Side-chain substitutions in a nanobody against an oomycete pectate lyase

A surface that mixes acidic and basic side chains with exposed backbone poses a chemical problem. Each polar group that a binder covers gives up water and needs a replacement partner, yet a charge that suits one patch may repel the next. The target here, probable pectate lyase F from Oomycota, presented such a surface across its strands and loops. The binder was a nanobody (VHH) of 121 residues.

Target sequence: MVKSFSVAALVATAALALSSQVDAAAMPTGAWPASKGLVQLVAPQVVKAGTTFDGGMKTYELKNVKCQGQKESSKNTMVFLVEPGATLKNVIIGKNQMEGVHCEKHGCTIENVWWTDVCEDALSIKGGSASSVSKVIGGGARYADDKVVQHNGPGTVSIDGFYAEDFGKLYRSCGTCGNVKRKVTVSNVYAVNPKVSLVTVNKNFGDEAKLTNVKVKSSKSKVKVCAWSQGVAKGQGEPKELGDGPSGTLCQYSTSSVKVTK

Starting binder sequence: EVQLLESGGGLVQPGGSLRLSCAASGFEFSIYKMYWVRQAPGKGPEWVSTIKRRPEYTYYADSVKGRFTISRDNSKNTLYLQMNSLRAEDTAVYYCAKTDPFSDSYDFNYRGQGTLVTVSS

A model of the two together, with the target as the first chain:
Amino acid sequence: MVKSFSVAALVATAALALSSQVDAAAMPTGAWPASKGLVQLVAPQVVKAGTTFDGGMKTYELKNVKCQGQKESSKNTMVFLVEPGATLKNVIIGKNQMEGVHCEKHGCTIENVWWTDVCEDALSIKGGSASSVSKVIGGGARYADDKVVQHNGPGTVSIDGFYAEDFGKLYRSCGTCGNVKRKVTVSNVYAVNPKVSLVTVNKNFGDEAKLTNVKVKSSKSKVKVCAWSQGVAKGQGEPKELGDGPSGTLCQYSTSSVKVTK
Amino acid sequence: EVQLLESGGGLVQPGGSLRLSCAASGFEFSIYKMYWVRQAPGKGPEWVSTIKRRPEYTYYADSVKGRFTISRDNSKNTLYLQMNSLRAEDTAVYYCAKTDPFSDSYDFNYRGQGTLVTVSS
């Protein structure tokens, strides 16, 4: 009797495993999580390789750092430094910081993380190789005047189930970080009032973007879903805007996969 | 086309005050972070102040903190810099600026012609 029930449990487990991708695919409603406390760190919290940091939906920020309105900050102004193979989950990022979350060598999982008021960038994906993948699963960000996700190294960033509000770009393939191929997938995203684009990629670096099941609410009459630039080497001028819209492997979407409303 | 037109500069004595204005057009001013940058003769550009879209969020260089106040009027597409307790080292051409939305850096690629502030007895 126990073994026959175990077989039924295995079938149910297999069915649940097949449906677990559906839970990660849920479209956000725009609801913002309640904070369960405040943690003010004296230095960035490191999430060590292969470990999970569960923040219990508390708000994390730095004790002695405020958002500065200058260019790039110096060192130690991120709240979390996430190592490859590590997971950061169930965290609210407070306003007292500059660089939000750093994924230092790619290969990070960022799950149910919420940026209350973005200073510089919310999440920076650095390093890695062409085969590296970092995942953003659930969560949301508000008030990223420039970028929510900055992708510096090669490889792939997956953004799934994310809420973004009042932002410049949801994803930027770095236009000055070197001629390497970067890929982004954006799925099950609810975006409100993008100022520049959902994604901006570099055509001359061979970048690829794919958007699936994306809802955009915007007061603007025109919204750039996927824009592309000519990237440059660091110190060799500025990236130049070239265009936007569906375009081969560079910008893979349609009006059926990305819905824009007022 | 982006246009930024600075005004309100002039000659003022040490300890005096000036209010600079920047009329903006050609972009959706109310949703952009705005900057004041200055350039003293023979020197490179120096960041002075920043204001976010939400105007209660303001930031200042240490050299001007407590003396200068950045503000904006989104209904008039105008940026302001109130400069008090002026010093000789505040002598510069003052520019309002915004960043290029495709740039990854704060190079202040979009700035006006500037307005000269001279602090001298």
């Amino acid at each position: 009797m126990v073994k026959s029930f175990s077989v039924a449990a295995l079938v149910a487990t297999a069915a649940l495993a097949l449906s677990s991708q559906v839970d990660a695919a849920a479209m956000p409603t725009g609801a913002w999580p309640a904070s369960k406390g405040l943690v003010q760190l004296v230095a960035p919290q490191v999430v060590k390789a292969g470990t999970t940091f569960d923040g219990g939906m508390k708000t994390y920020e730095l004790k002695n750092v405020k958002c500065q309105g200058q260019k790039e900050s110096s060192k130690n102004t991120m709240v979390f430094l996430v190592e490859p193979g590590a997971t950061l989950k169930n965290v609210i990022i407070g306003k007292n910081q500059m660089e939000g979350v750093h994924c230092e060598k790619h290969g990070c999982t960022i799950e149910n993380v919420w940026w209350t008021d973005v200073c510089e960038d919310a999440l920076s994906i650095k390093g890695g190789s062409a085969s590296s993948v970092s995942k953003v699963i659930g969560g949301g960000a508000r008030y990223a005047d420039d970028k929510v996700v900055q992708h510096n190294g090669p490889g792939t960033v997956s953004i799934d189930g994310f809420y973004a509000e009042d932002f410049g770009k949801l994803y930027r393939s770095c236009g000055t970080c070197g001629n390497v191929k970067r890929k982004v997938t954006v799925s099950n995203v609810y975006a409100v009032n993008p100022k520049v684009s959902l994604v901006t990629v570099n055509k001359n670096f061979g970048d690829e973007a794919k958007l699936t099941n994306v809802k955009v609410k915007s007061s603007k009459s025109k919204v750039k879903v996927c824009a592309w630039s000519q990237g440059v080497a660091k110190g060799q001028g500025e990236p130049k805007e070239l265009g936007d819209g569906p375009s081969g492997t560079l910008c893979q979407y349609s009006t059926s996969s990305v819905k824009v409303t007022k | 086309e982006v246009q930024l037109l600075e005004s309100g500069g002039g000659l003022v004595q040490p300890g005096g005050s000036l209010r600079l204005s920047c009329a903006a057009s050609g972009f959706e001013f109310s949703i952009y972070k705005m900057y004041w940058v200055r350039q003293a003769p023979g020197k490179g550009p120096e960041w002075v102040s920043t204001i976010k879209r939400r105007p209660e969020y303001t930031y200042y260089a240490d050299s001007v903190k407590g003396r200068f106040t950045i503000s904006r009027d989104n209904s008039k597409n105008t940026l302001y810099l109130q400069m008090n307790s002026l010093r000789a080292e505040d002598t510069a051409v003052y520019y309002c600026a915004k960043t290029d939305p495709f740039s990854d850096s704060y190079d202040f690629n979009y700035r006006g012609q500037g307005t000269l502030v001279t602090v001298s007895s």

Every structure and every effect on binding described here came from computation, not experiment. Residues are numbered sequentially along each chain, without an antibody numbering scheme. Each design was made from, and compared with, the best one so far, called the template.

1. S103D replaced a serine in the binder's CDR3 loop that hydrogen-bonded to target E238. The substitution appeared to leave predicted affinity lower. The complex could not be modeled reliably, but an aspartate here would probably have faced E238 with a like charge in place of a hydrogen-bond donor.

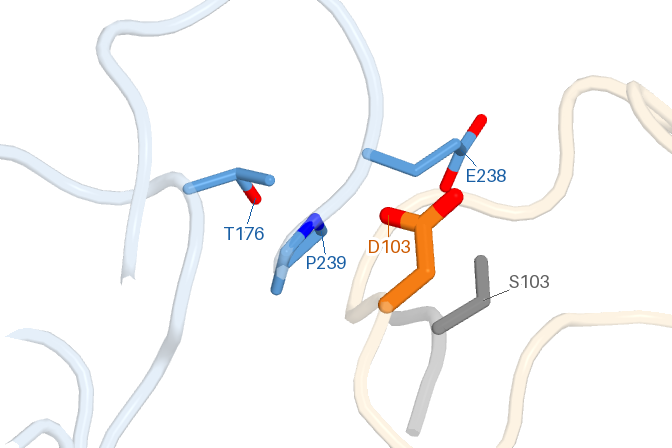
S103D beside target T176, E238 and P239, with the old side chain in gray, the new one in orange and target residues in blue. These views use one predicted model apiece and draw its polar contacts as dashes; the discussion ignores those that don't recur across predictions.

2. R54N was evaluated in CDR2, where the arginine formed a salt bridge with target D117 and lay against Y143. This binder was predicted to bind more weakly than the template. Its placement was uncertain, although the shorter, neutral asparagine could not have kept the salt bridge, a plausible cause of the loss.

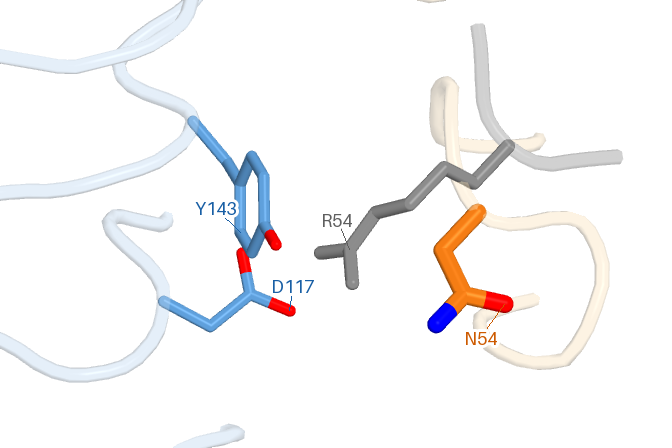
R54N with target D117 and Y143.

3. E28Y changed a CDR1 glutamate that only grazed target K220. Modeling suggested that the binder lost affinity. No dependable structure emerged, and so marginal a contact did not explain the result, though longer-range attraction to the lysine may have mattered.

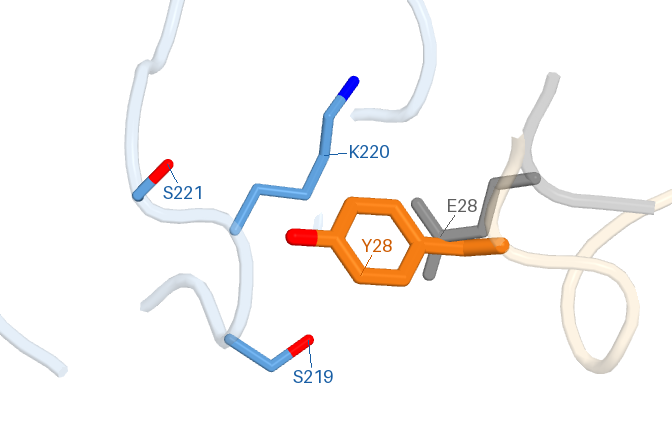
E28Y with target S219, K220 and S221.

4. D104Y replaced a CDR3 aspartate that hydrogen-bonded to the backbone of target G175 and T176. Computed affinity came out lower. The binder could not be placed with confidence; a bulky ring may have been a poor substitute for a compact carboxylate against this loop.

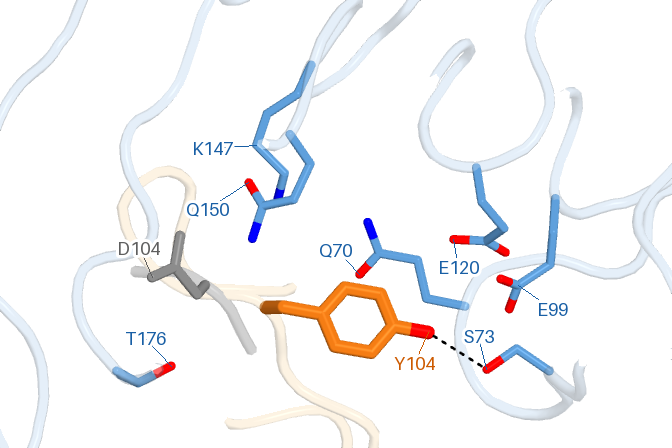
D104Y with target residues including K147, Q150 and T176.

5. R53L+R54N+Y106K altered binder R53, which paired with target D166; R54, which met target D117 and Y143; and Y106, which hydrogen-bonded to target E120. This design was expected to bind less tightly than the template. Its geometry remained unresolved. R54N had been unfavorable alone and may have sufficed, so the other substitutions could not be judged.

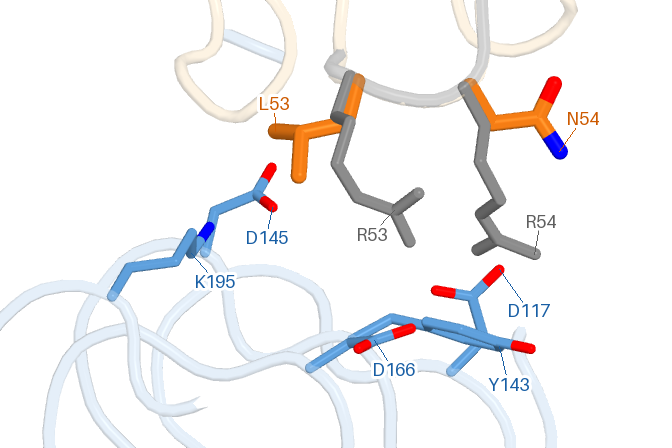
R53L+R54N, laid onto the earlier design's pose, with target D117, Y143, D145, D166 and K195.

6. Y59N+F102D+D104L spanned CDR2 and CDR3. Binder Y59 had rested on target C67, Q68 and G69, while D104 held the target's G175 and T176. Binder F102 had lain against target T200 and E241, its backbone bonded to R172. In the model, the binder lost affinity, and the starting sequence remained the template. No trustworthy arrangement was found. Loss of either ring or of the carboxylate at 104 could have been responsible.

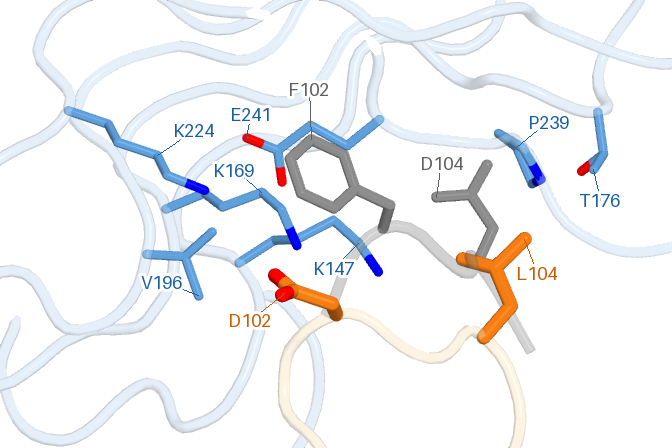
F102D+D104L with target residues including K169, T176, V196 and E241.

7. Y106F removed the hydroxyl through which this CDR3 residue bonded to target E120. It seemed to leave predicted affinity about where it was and was not carried forward. The phenylalanine leaned on target K71, and binder D104 gained contact with target T176. The hydrogen bond was apparently dispensable, or offset by the new packing.

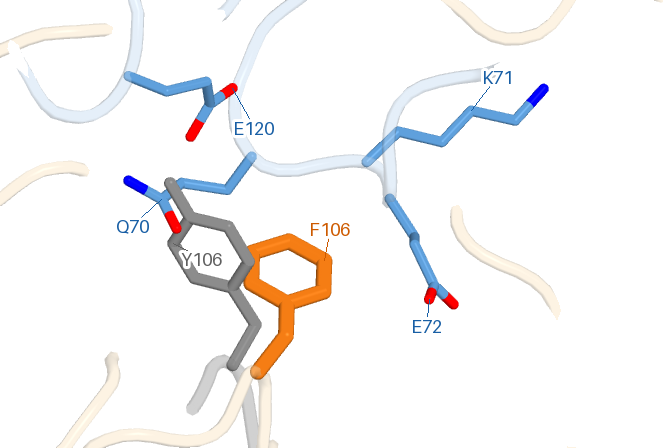
Y106F with target Q70, K71, E72 and E120.

8. E28D shortened the CDR1 acid that brushed target K220. This binder was predicted to bind about as strongly as the template, which was kept. The aspartate made the same glancing contact. Together with E28Y, this suggested that the position tolerated either acid better than a large aromatic ring.

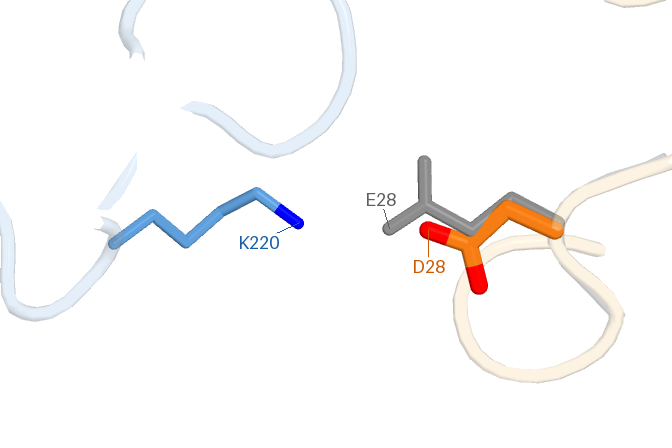
E28D with target K220, the old binder laid onto the new pose.

9. I31D replaced a CDR1 isoleucine that lay against target K195. Modeling suggested that the binder gained affinity, and this design became the template. The aspartate preserved that packing and formed salt bridges with target K195 and K220, while binder Y106 settled against target E120. The likely reason was that an acid could engage the lysines' charged tips, which a hydrocarbon could not.

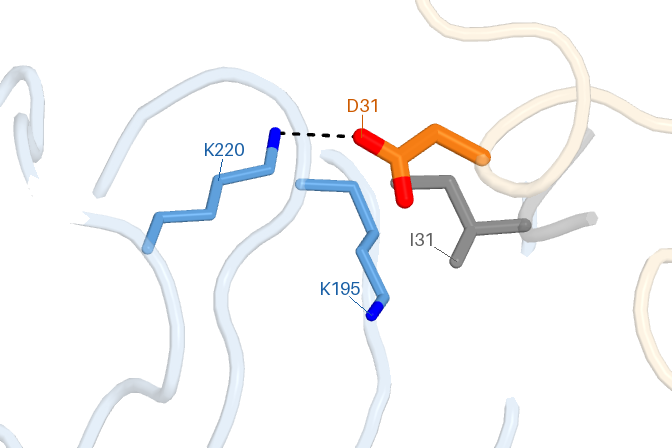
I31D with target K195 and K220.

10. K52R changed a CDR2 lysine that, in the new template, paired with target D117 and bonded to the backbone of V118. Predicted affinity rose, and the substitution joined I31D in the template. Arginine kept both interactions, adding a salt bridge and packing with target D145 and a bond to the Y143 backbone. Binder K33 also paired with D145, although binder Y106 lost its packing against E120. The broad guanidinium group probably linked acceptors that a single amine could not span.

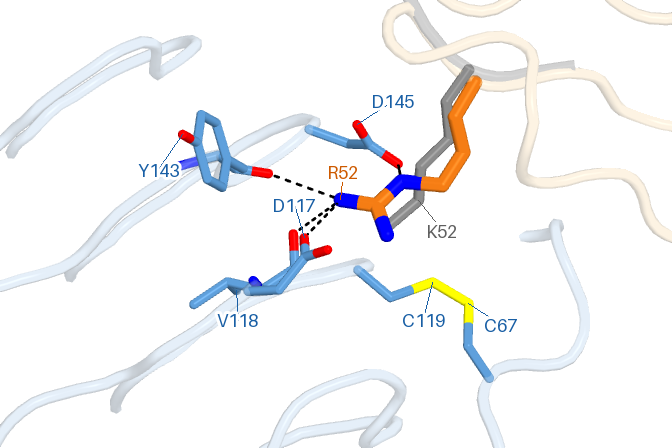
K52R with target residues including D117, V118, Y143 and D145.

11. N109T was evaluated at a CDR3 position that scarcely reached target E238. The design was computed to bind about as well as the template and was not adopted. Threonine made no persistent contact with the target, while binder R52 gained one with target C119. Position 109 seemed to contribute little.

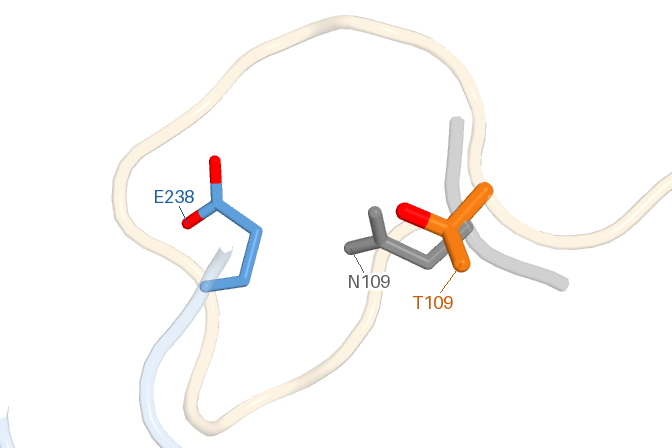
N109T with target E238.

12. D104L, now made alone, removed the aspartate that bonded to the backbone of target G175 and T176 and to the T176 side chain. Modeling indicated a large loss of affinity, so the template stood. Leucine found no stable partner, and the binder shifted. Its P101 lost contact with target K169 and V196, and its F102 lost the backbone bond to target R172. The polar bonds at 104 thus appeared to hold the neighboring stretch of CDR3 in place.

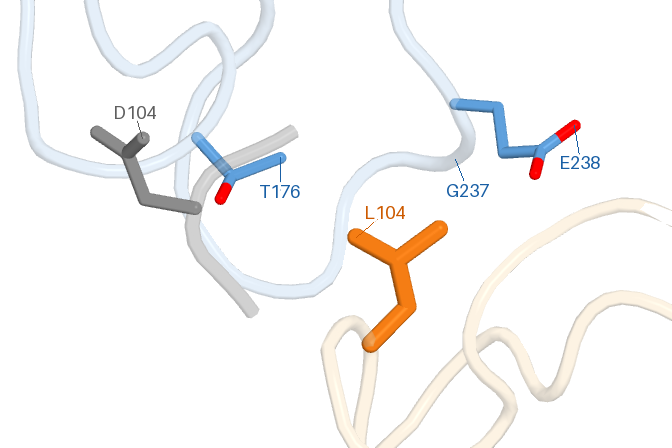
D104L with target T176, G237 and E238, the old binder laid onto the new pose.

13. R53V+D104E+D107V changed three charged residues. Binder R53 had formed salt bridges with target D145 and D166, bonded to their backbones and that of A144, and touched K195. Binder D104 had held target G175 and T176, and binder D107 had sat near the like charge of target E238. The combination appeared to leave predicted affinity higher and became the template. V53 lay against target D145 and bonded to it through its own backbone, while binder K33 lost its salt bridge there. E104 kept the G175 bond, gained a salt bridge with target R172 and hydrogen bonds to Q150 and, through its backbone, E238, and nestled against C174, G175, T176 and P239. V107 made no lasting contact. Glutamate's longer reach and relief of repulsion at 107 were both plausible causes, but no substitution was isolated.

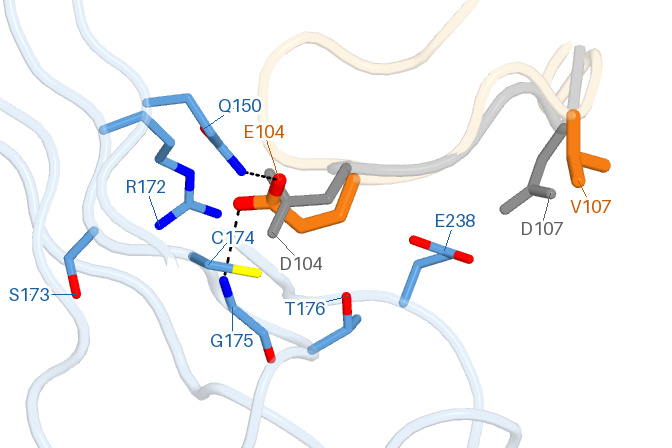
D104E+D107V with target residues including Q150, R172, G175, T176 and E238.

14. R54H replaced the arginine that paired with target D117 and rested on Y143. This binder was predicted to bind more weakly than the template. Histidine kept the Y143 contact but not the salt bridge, and binder V53 lost its hold on target D145. As with R54N, the result pointed to a need for a long, positively charged side chain.

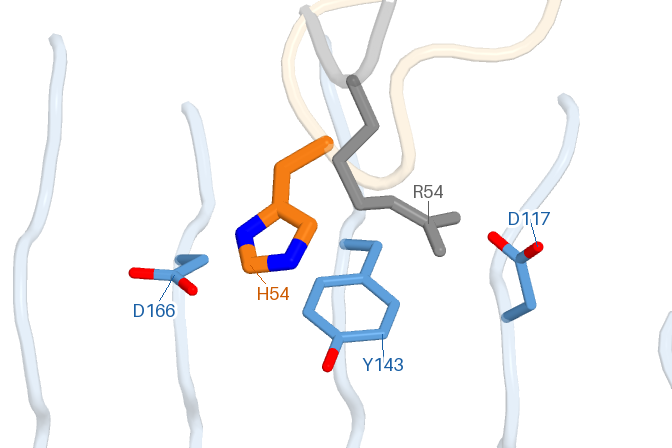
R54H with target D117, Y143 and D166.

15. Y59F removed the hydroxyl from the CDR2 ring lying on target C67, Q68 and G69. Modeling suggested that the binder roughly retained its affinity, and the template was unchanged. Phenylalanine covered the same residues, implying that the ring supplied the useful contact.

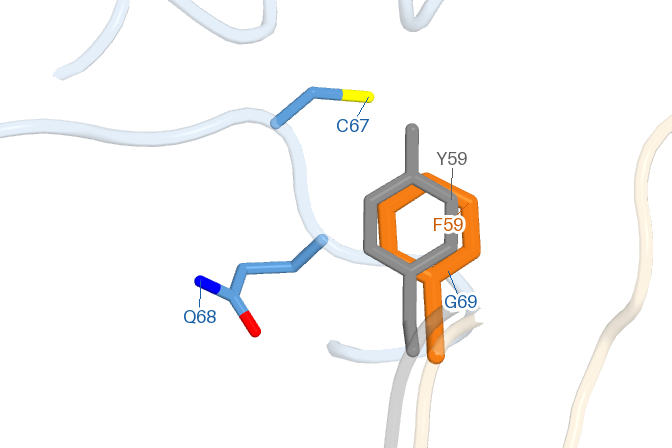
Y59F with target C67, Q68 and G69.

16. S105Y enlarged a CDR3 serine that hydrogen-bonded to target E238. Computed affinity fell, and the serine was kept. Tyrosine lay against target T176 instead of bonding to E238, and binder S103 lost its packing against that glutamate. The ring probably carried its hydroxyl too far out to replace the serine's.

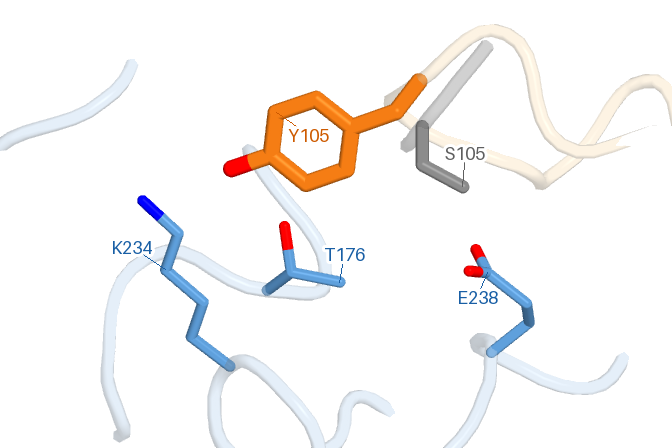
S105Y with target T176, K234 and E238.

17. D31E+Y59L+S105N altered the binder's partners for target K195 and K220, the C67 to G69 loop, and E238, respectively. This design was expected to bind more weakly than the template. E31 still touched K195 but formed a salt bridge only with K220. L59 covered the same loop, and N105 bonded to and lay against E238. Binder T50 lost its packing and hydrogen bond with target G69, while binder Y106 gained both. The missing salt bridge or this rearrangement may have been costly, but the effects could not be separated.

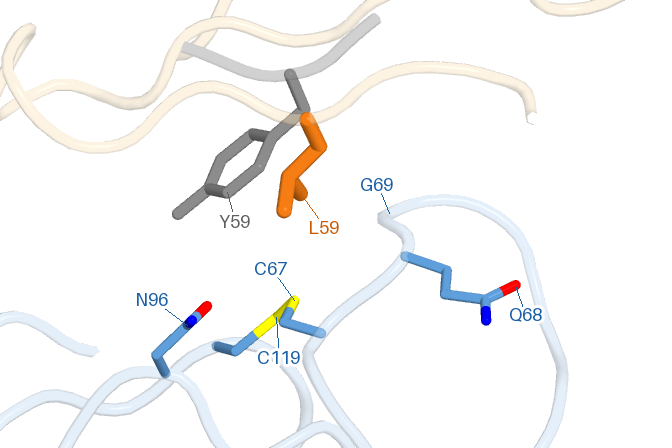
Y59L with target C67, Q68, G69, N96 and C119.

The best overall was design 13, which carried I31D+K52R+R53V+D104E+D107V. It was predicted to bind far better than the starting nanobody, and its interface was modeled with confidence.

Final binder sequence: EVQLLESGGGLVQPGGSLRLSCAASGFEFSDYKMYWVRQAPGKGPEWVSTIRVRPEYTYYADSVKGRFTISRDNSKNTLYLQMNSLRAEDTAVYYCAKTDPFSESYVFNYRGQGTLVTVSS

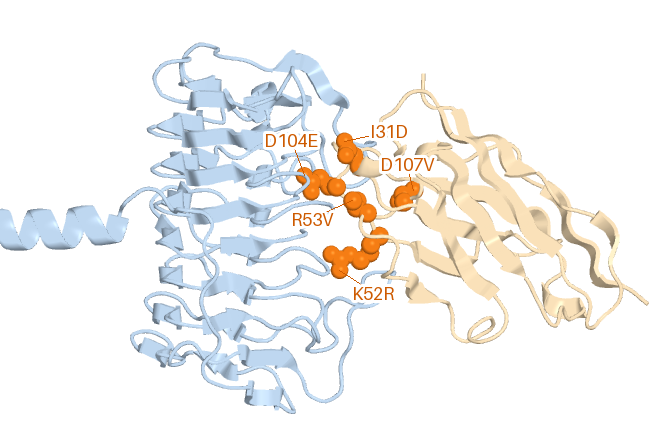
The final complex, with the target in pale blue, the binder in pale orange and side chains that differ from the start as orange spheres.

For this target, the predictions favored matching charge patch by patch. In CDR1, that meant aspartate at 31, facing target K195 and K220. In CDR2, it meant arginines at 52 and 54 for the acidic patch around target D117 and D145, with tyrosine or phenylalanine at 59 covering the C67 to G69 loop. In CDR3, they favored an acid at 104 against the target's G175 loop and serines at 103 and 105 beside target E238. Binder F102 contacted target T200, A227, S229 and E241, though it was never varied alone. Glutamate at 104 and valines at 53 and 107 were supported only as a set.

The predictions argued against leucine or tyrosine at 104, an acid at 103, tyrosine at 28 or 105, and loss of the arginine at 54. They were largely indifferent to the hydroxyls at 59 and 106, the length of the acid at 28, and threonine at 109.